Interviewer: The target is an acyltransferase from Kordia.

Target sequence: MNGFLRHNVLRFKIWKYKLLSNNTNTIGKPKRIQPLLLEGDGNIQFGNNVSFGILRSPYLFSGYGYIEARGKSVVVSFEESVAINNSCVITAEKKITICKNTVIGYNCHISDSSFHNLDIDKRHETDPDPQEVYIDENVFIGNNVTILKGVKLGKNVVVGSGAIVTKSFPDNVVVAGVPAKIVSEIPLKN

Starting minibinder: GIMILRFKHEGLDYEVELDEDDDGDFEVRLRIDGEEEKVSNLEELRKLLVIIDDNWPSVIISDKD

A model of the two together, with the target as the first chain:
Amino acid sequence: MNGFLRHNVLRFKIWKYKLLSNNTNTIGKPKRIQPLLLEGDGNIQFGNNVSFGILRSPYLFSGYGYIEARGKSVVVSFEESVAINNSCVITAEKKITICKNTVIGYNCHISDSSFHNLDIDKRHETDPDPQEVYIDENVFIGNNVTILKGVKLGKNVVVGSGAIVTKSFPDNVVVAGVPAKIVSEIPLKN
Amino acid sequence: GIMILRFKHEGLDYEVELDEDDDGDFEVRLRIDGEEEKVSNLEELRKLLVIIDDNWPSVIISDKD
Repeated sequence: MNGFLRHNVLRFKIWKYKLLSNNTNTIGKPKRIQPLLLEGDGNIQFGNNVSFGILRSPYLFSGYGYIEARGKSVVVSFEESVAINNSCVITAEKKITICKNTVIGYNCHISDSSFHNLDIDKRHETDPDPQEVYIDENVFIGNNVTILKGVKLGKNVVVGSGAIVTKSFPDNVVVAGVPAKIVSEIPLKN
Repeated sequence: GIMILRFKHEGLDYEVELDEDDDGDFEVRLRIDGEEEKVSNLEELRKLLVIIDDNWPSVIISDKD
């Protein structure tokens, strides 16, 4: 009985957030396990087997996934088999790419812009210099991670929960902390 | 499957059918006091959403008839 009600409330919310989404340049159809809001005039692209939400994870009923591509030339792309946990926020003013097989924990925030000018006289203007974010293949991002503009994560990188990633990292490392730093290397297997 | 939302709004009996297809798209049918009403565009669907949200605590949810 409770499973029936929880399922249908979730399906209603998925419908609600599809209806509220204003992006009309979406390519591909992600699996919506949690409500997903698609915003902006830019391009949002989903490869095969991309999913948003996890049934046994926090924020399932209290949040929604948020993807915003601000401006017609902006691209946010999710390659094949990317899986994103509950209530993640991905907001772009330039370009965000998440490559295949990458998994992302809940409540993560990824953006390629500071969204406000750092000039003390121009705080109501957006960032004049957004910098693309690139997350390579088979990356594992833990929960509550923030990724700042210009970050490029190499293949197989692991980002510890709670990290604030302010700079790029090469393939096959584990990073953690605030700001994130390399804490170990991931052994290559033959 | 078809989900049905039932509630009262301004003294009228609302029934909203949400029929999700295999692609995740929804077809919506609205009845008010048993009579089918057209909900044919995005603006009308968003108005219906506001009505559902306003009555959410009293909405009864069921599968098909």

Designer: Every structure and binding change here is a computed prediction, not a measurement.

Interviewer: The first mutant combines Leu5Ile, Arg46Tyr and Ser62Phe. What happens?

Designer: In the starting binder, Leu5 rests on target Phe12, Arg46 hydrogen-bonds to the backbone of target Leu19, and Ser62 grazes target Phe4. The mutant is expected to be a weaker binder, so the start remains our template. It has no reliable placement on the target. Losing the arginine's hydrogen bond may matter, but no swap can be singled out.

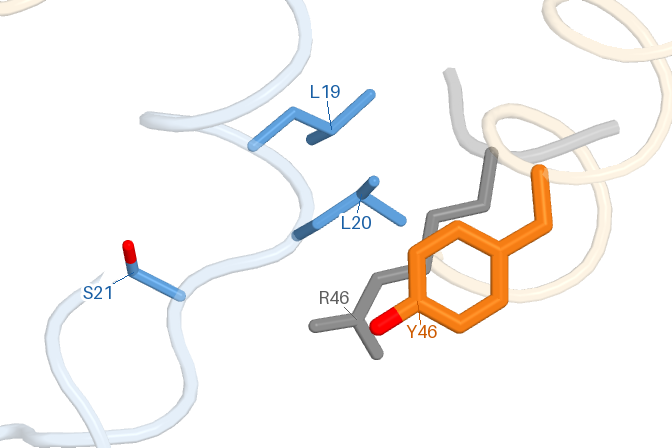
Arg46Tyr beside target Leu19, Leu20 and Ser21, with the old side chain gray, the new one orange and target residues blue. These views use one predicted model apiece and draw its polar contacts as dashes; only those that persist from model to model count as bonds in the text.

Interviewer: What about Leu49Glu?

Designer: Leu49, on the binder's helix, touches target Phe12, Lys16, Leu19 and Leu20. This mutant is expected to be a stronger binder and becomes the template. Glu49 lies against target Trp15, Lys16 and Leu19 and forms a salt bridge with Lys16, while binder Phe26 gains contact with target Lys18. The added charge pairing probably helps.

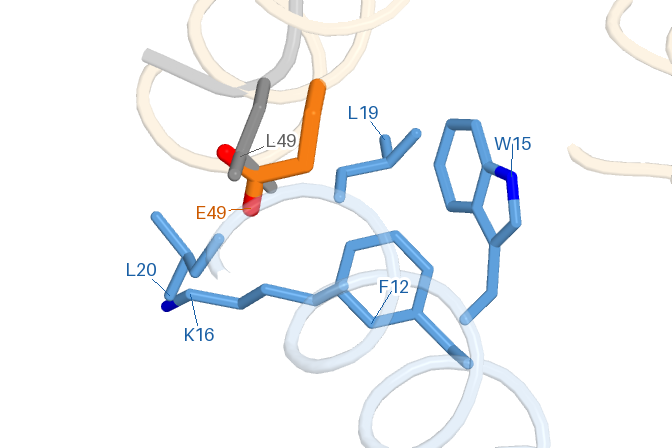
Leu49Glu with target Phe12, Trp15, Lys16, Leu19 and Leu20.

Interviewer: And Ile61Phe?

Designer: Ile61, on the binder's fourth strand, meets target Phe4 and Asn8. A stronger binder is expected, and the swap is kept. The ring contacts target Leu5, Asn8 and Val9, which suggests that its broader face covers this stretch of helix better.

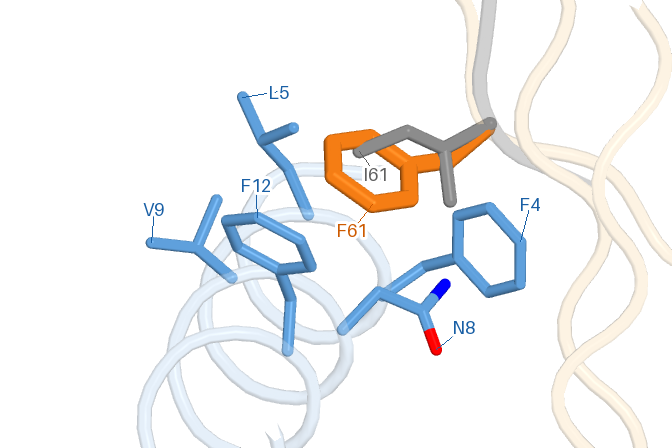
Ile61Phe with target Phe4, Leu5, Asn8, Val9 and Phe12.

Interviewer: How do Gly24Tyr and Leu42Ile fare together?

Designer: Binder Gly24 makes a backbone hydrogen bond to target Lys18, and binder Leu42 only brushes target Leu19. The pair is expected to give a much weaker binder and is dropped. Both contacts survive, and the tyrosine even reaches target Pro30 and Lys31, so the contacts don't explain the loss.

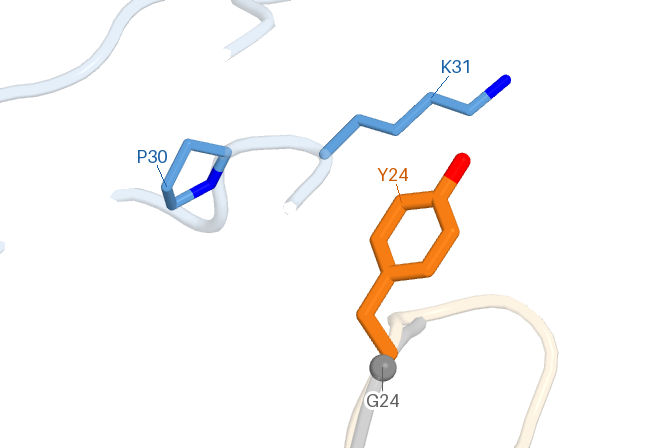
Gly24Tyr with target Pro30 and Lys31.

Interviewer: What does Met3Leu do?

Designer: Met3, on the binder's first strand, lies across target Asn8, Arg11 and Phe12. We expect a weaker binder, so methionine stays. Leucine still touches target Asn8 and Phe12 but loses Arg11, perhaps because its shorter, branched side chain cannot span the patch.

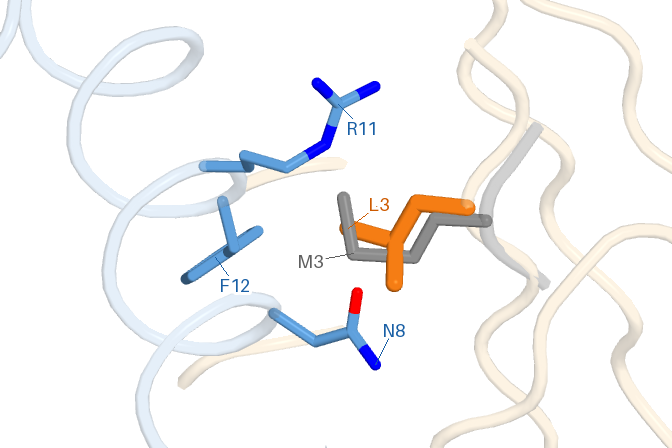
Met3Leu with target Asn8, Arg11 and Phe12.

Interviewer: And Leu18Tyr, on the second strand?

Designer: Binder Leu18 sits against target Trp15. The mutant is expected to be a far weaker binder, and the template stands. Its bound arrangement is uncertain, so I can only infer that a bigger ring with a polar tip fits poorly beside the tryptophan.

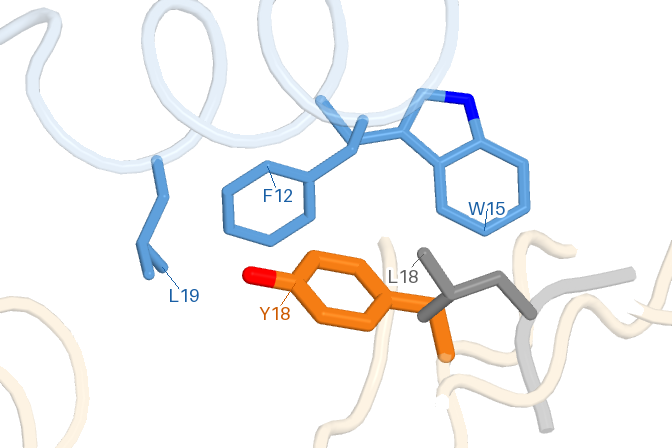
Leu18Tyr with target Phe12, Trp15 and Leu19.

Interviewer: What comes of Asp53Glu?

Designer: Asp53, on the binder's helix, forms a salt bridge with target Lys16. A much weaker binder is expected, so this mutant is set aside. No dependable complex emerges. The charge is unchanged, so the extra length may be awkward in this particular template.

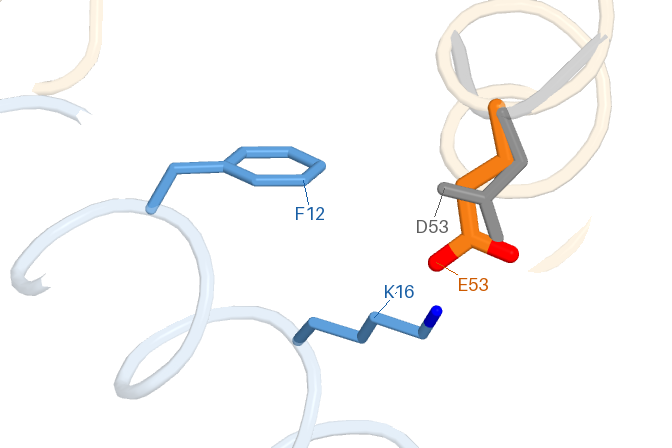
Asp53Glu laid onto the earlier design's pose, with target Phe12 and Lys16.

Interviewer: Suppose Arg46Leu comes with Phe61Trp?

Designer: Binder Arg46 bonds to the backbone of target Leu19, and binder Phe61 covers target Leu5, Asn8 and Val9. This is expected to be a far weaker binder, and neither swap is kept. Where it sits is unclear. Leucine's side chain cannot make that hydrogen bond, and tryptophan may be too bulky, but either could be responsible.

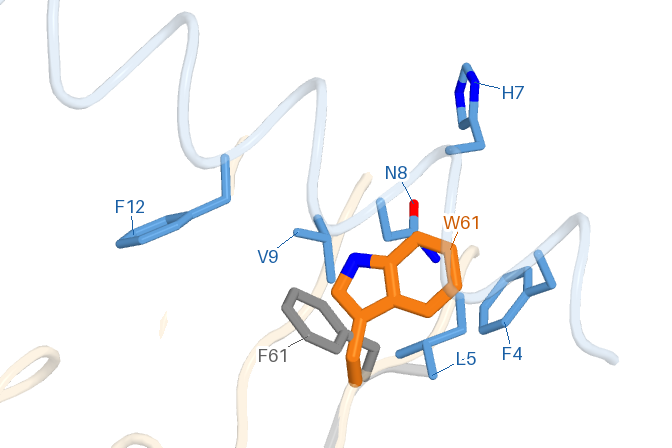
Phe61Trp laid onto the earlier design's pose, with target residues including Leu5, Asn8 and Val9.

Interviewer: What about Asp21Asn?

Designer: Asp21, on the binder's second strand, has no lasting contact with the target. The mutant is expected to be a comparable binder, leaving the template unchanged. Asparagine makes no consistent contact either, which probably explains why the lost charge matters little.

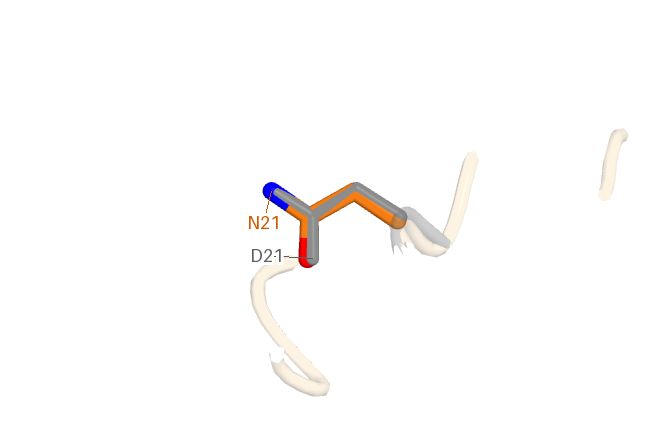
Asp21Asn, with no target residue near enough to draw.

Interviewer: How does Glu49Ile turn out?

Designer: Binder Glu49 touches target Trp15, Lys16 and Leu19 and pairs with the lysine's charge. We expect a much weaker binder, so the swap is rejected. Isoleucine keeps those neighbors and adds target Phe12, but loses the salt bridge. Elsewhere, binder Gly24 and Phe26 let go of target Lys18, binder Asp25 loses its bridge to target Lys29, and binder Gly1 and Phe26 pick up target Arg11. The binder may be shifting into a poorer fit.

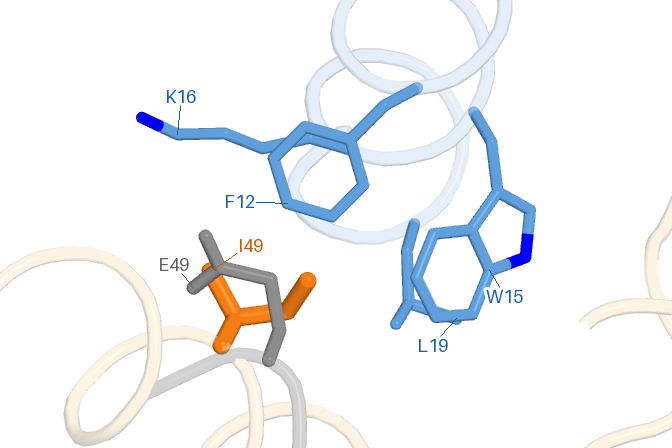
Glu49Ile with target Phe12, Trp15, Lys16 and Leu19.

Interviewer: And Leu45Gln, Glu49Leu and Asp63Asn together?

Designer: Binder Leu45 touches target Leu19, Glu49 has its bridge to target Lys16, and Asp63, in a loop, meets target Phe4. The combination is expected to be a stronger binder and becomes the template. Gln45 and Asn63 keep their predecessors' contacts, Leu49 lies against target Phe12, Trp15, Lys16 and Leu19, and binder Phe61 gains target Phe4. Since glutamate beat leucine earlier, the preference at 49 may depend on the accompanying swaps, though none can take the credit alone.

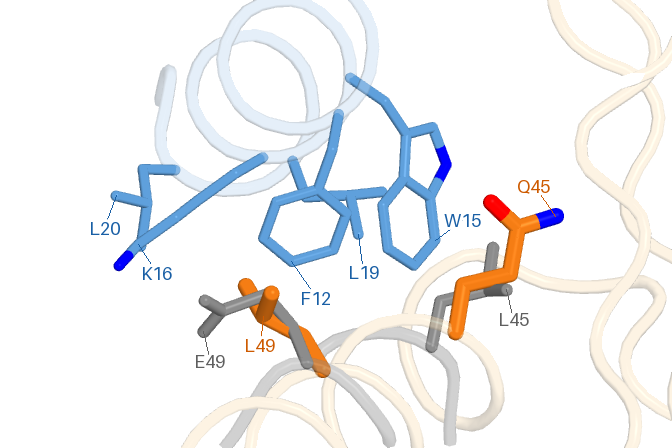
Glu49Leu and Leu45Gln with target Phe12, Trp15, Lys16, Leu19 and Leu20.

Interviewer: What happens with Trp56Met?

Designer: Trp56, on the binder's helix, contacts target Val9 and Phe12. A binder of similar strength is expected, and tryptophan stays. Methionine holds only target Phe12, while binder Phe61 trades target Phe4 for Phe12. A smaller hydrophobic side chain seems to suffice here.

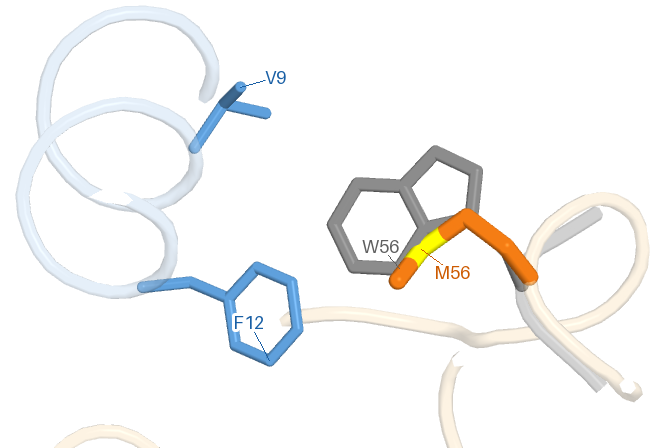
Trp56Met with target Val9 and Phe12.

Interviewer: And Glu37Gln?

Designer: Glu37 lies in a binder loop without a regular partner on the target. The mutant is expected to be about as strong a binder, so the template holds. Glutamine finds no partner either, suggesting that this position contributes little to the interface.

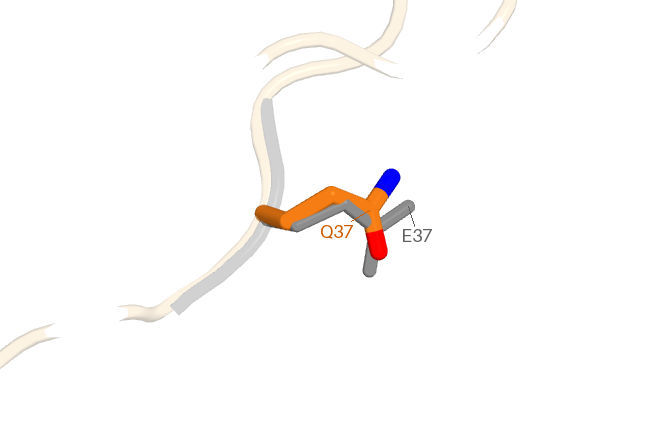
Glu37Gln, with no target residue close enough to show.

Interviewer: What about Leu18Thr with Val28Ser?

Designer: Leu18 and Val28, on the binder's second and third strands, both press against target Trp15. A far weaker binder is expected, and both swaps are discarded. The mutant cannot be placed with confidence. Smaller, polar side chains probably remove the tryptophan's hydrophobic support, although their separate effects are unknown.

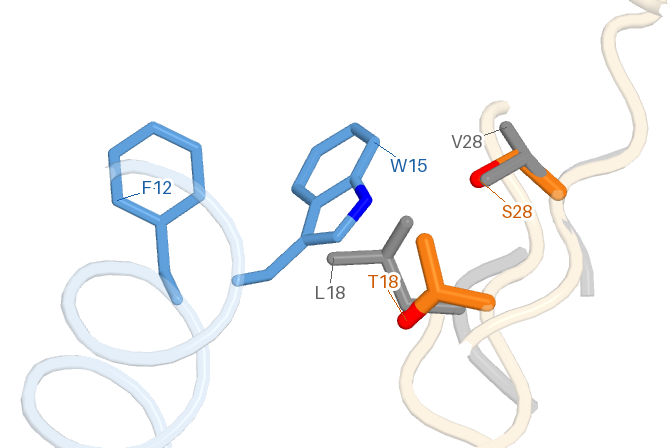
Leu18Thr and Val28Ser with target Phe12 and Trp15.

Interviewer: How do Met3Phe and Asp53Glu do as a pair?

Designer: Binder Met3 spans target Asn8, Arg11 and Phe12, and binder Asp53 pairs with target Lys16. This mutant is expected to be a stronger binder, and both swaps enter the template. Phe3 covers the same patch, Glu53 keeps the bridge while also lying against the lysine, and binder Phe61 moves from target Phe4 to Phe12. Asp53Glu alone fared badly in an earlier template, so its effect apparently depends on context. The new ring may help, but no mutant isolates it.

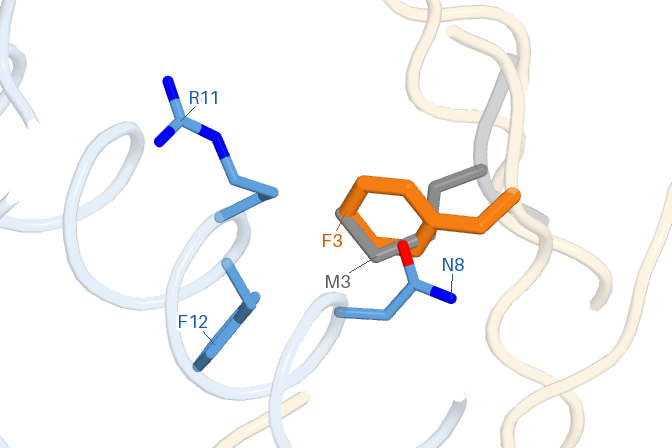
Met3Phe with target Asn8, Arg11 and Phe12.

Interviewer: And Phe3Tyr with Arg46Gln?

Designer: Binder Phe3 contacts target Asn8, Arg11 and Phe12, while binder Arg46 bonds to the backbone of target Leu19. We expect a roughly equal binder, so the template stays. Tyr3 retains only target Arg11, and Gln46 preserves the hydrogen bond. Binder Leu18, Phe26 and Leu42 gain target Phe12, Ile14 and Leu19, respectively, which may offset the lost packing.

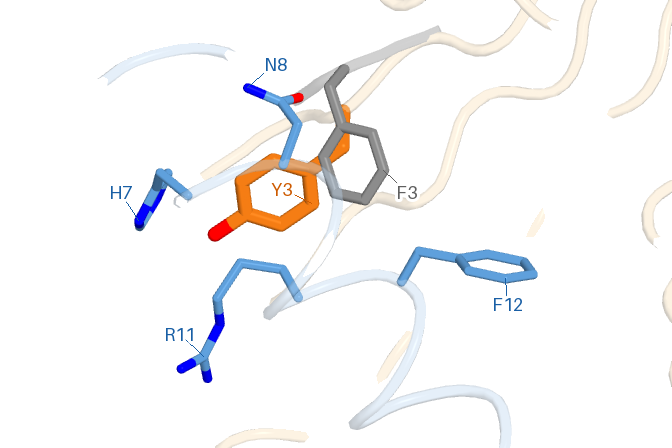
Phe3Tyr with target His7, Asn8, Arg11 and Phe12.

Interviewer: Which design comes out best overall?

Designer: The template carrying Met3Phe, Leu45Gln, Asp53Glu, Ile61Phe and Asp63Asn, with position 49 back at leucine. It is expected to be a much stronger binder than the start, and its interface is confidently predicted.

Final sequence: GIFILRFKHEGLDYEVELDEDDDGDFEVRLRIDGEEEKVSNLEEQRKLLVIIEDNWPSVIFSNKD

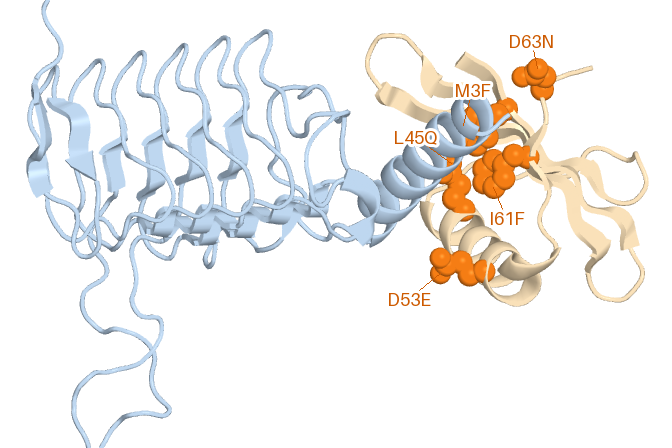
The final complex, with the target pale blue, the binder pale orange and side chains that differ from the start as orange spheres.

Interviewer: So what does this target want from a binder?

Designer: The predictions favor hydrophobic cover for target Phe12, Trp15 and Leu19. Binder Leu18, Phe26, Val28, Leu49 and Ile52 surround the tryptophan, while binder Phe3, Leu5 and Trp56 meet the phenylalanine, with methionine tolerated at 56. Phenylalanine at binder position 61 suits target Leu5, Asn8 and Val9.

Around that core, they favor polar partners: binder Glu20 for target Arg11, Asp25 for target Lys18 and Lys29, and an acid at 53 for target Lys16. In the final model, binder Gln45 hydrogen-bonds to target Trp15, and either arginine or glutamine at 46 can reach the backbone of target Leu19.

They disfavor leucine at binder position 3, tyrosine at 18, isoleucine at 49, and small polar residues at 18 and 28 together. Combinations that replace Gly24, or put leucine or tyrosine at 46, also fare poorly. The choices between leucine and glutamate at 49, and between the acids at 53, appear to depend on the rest of the binder.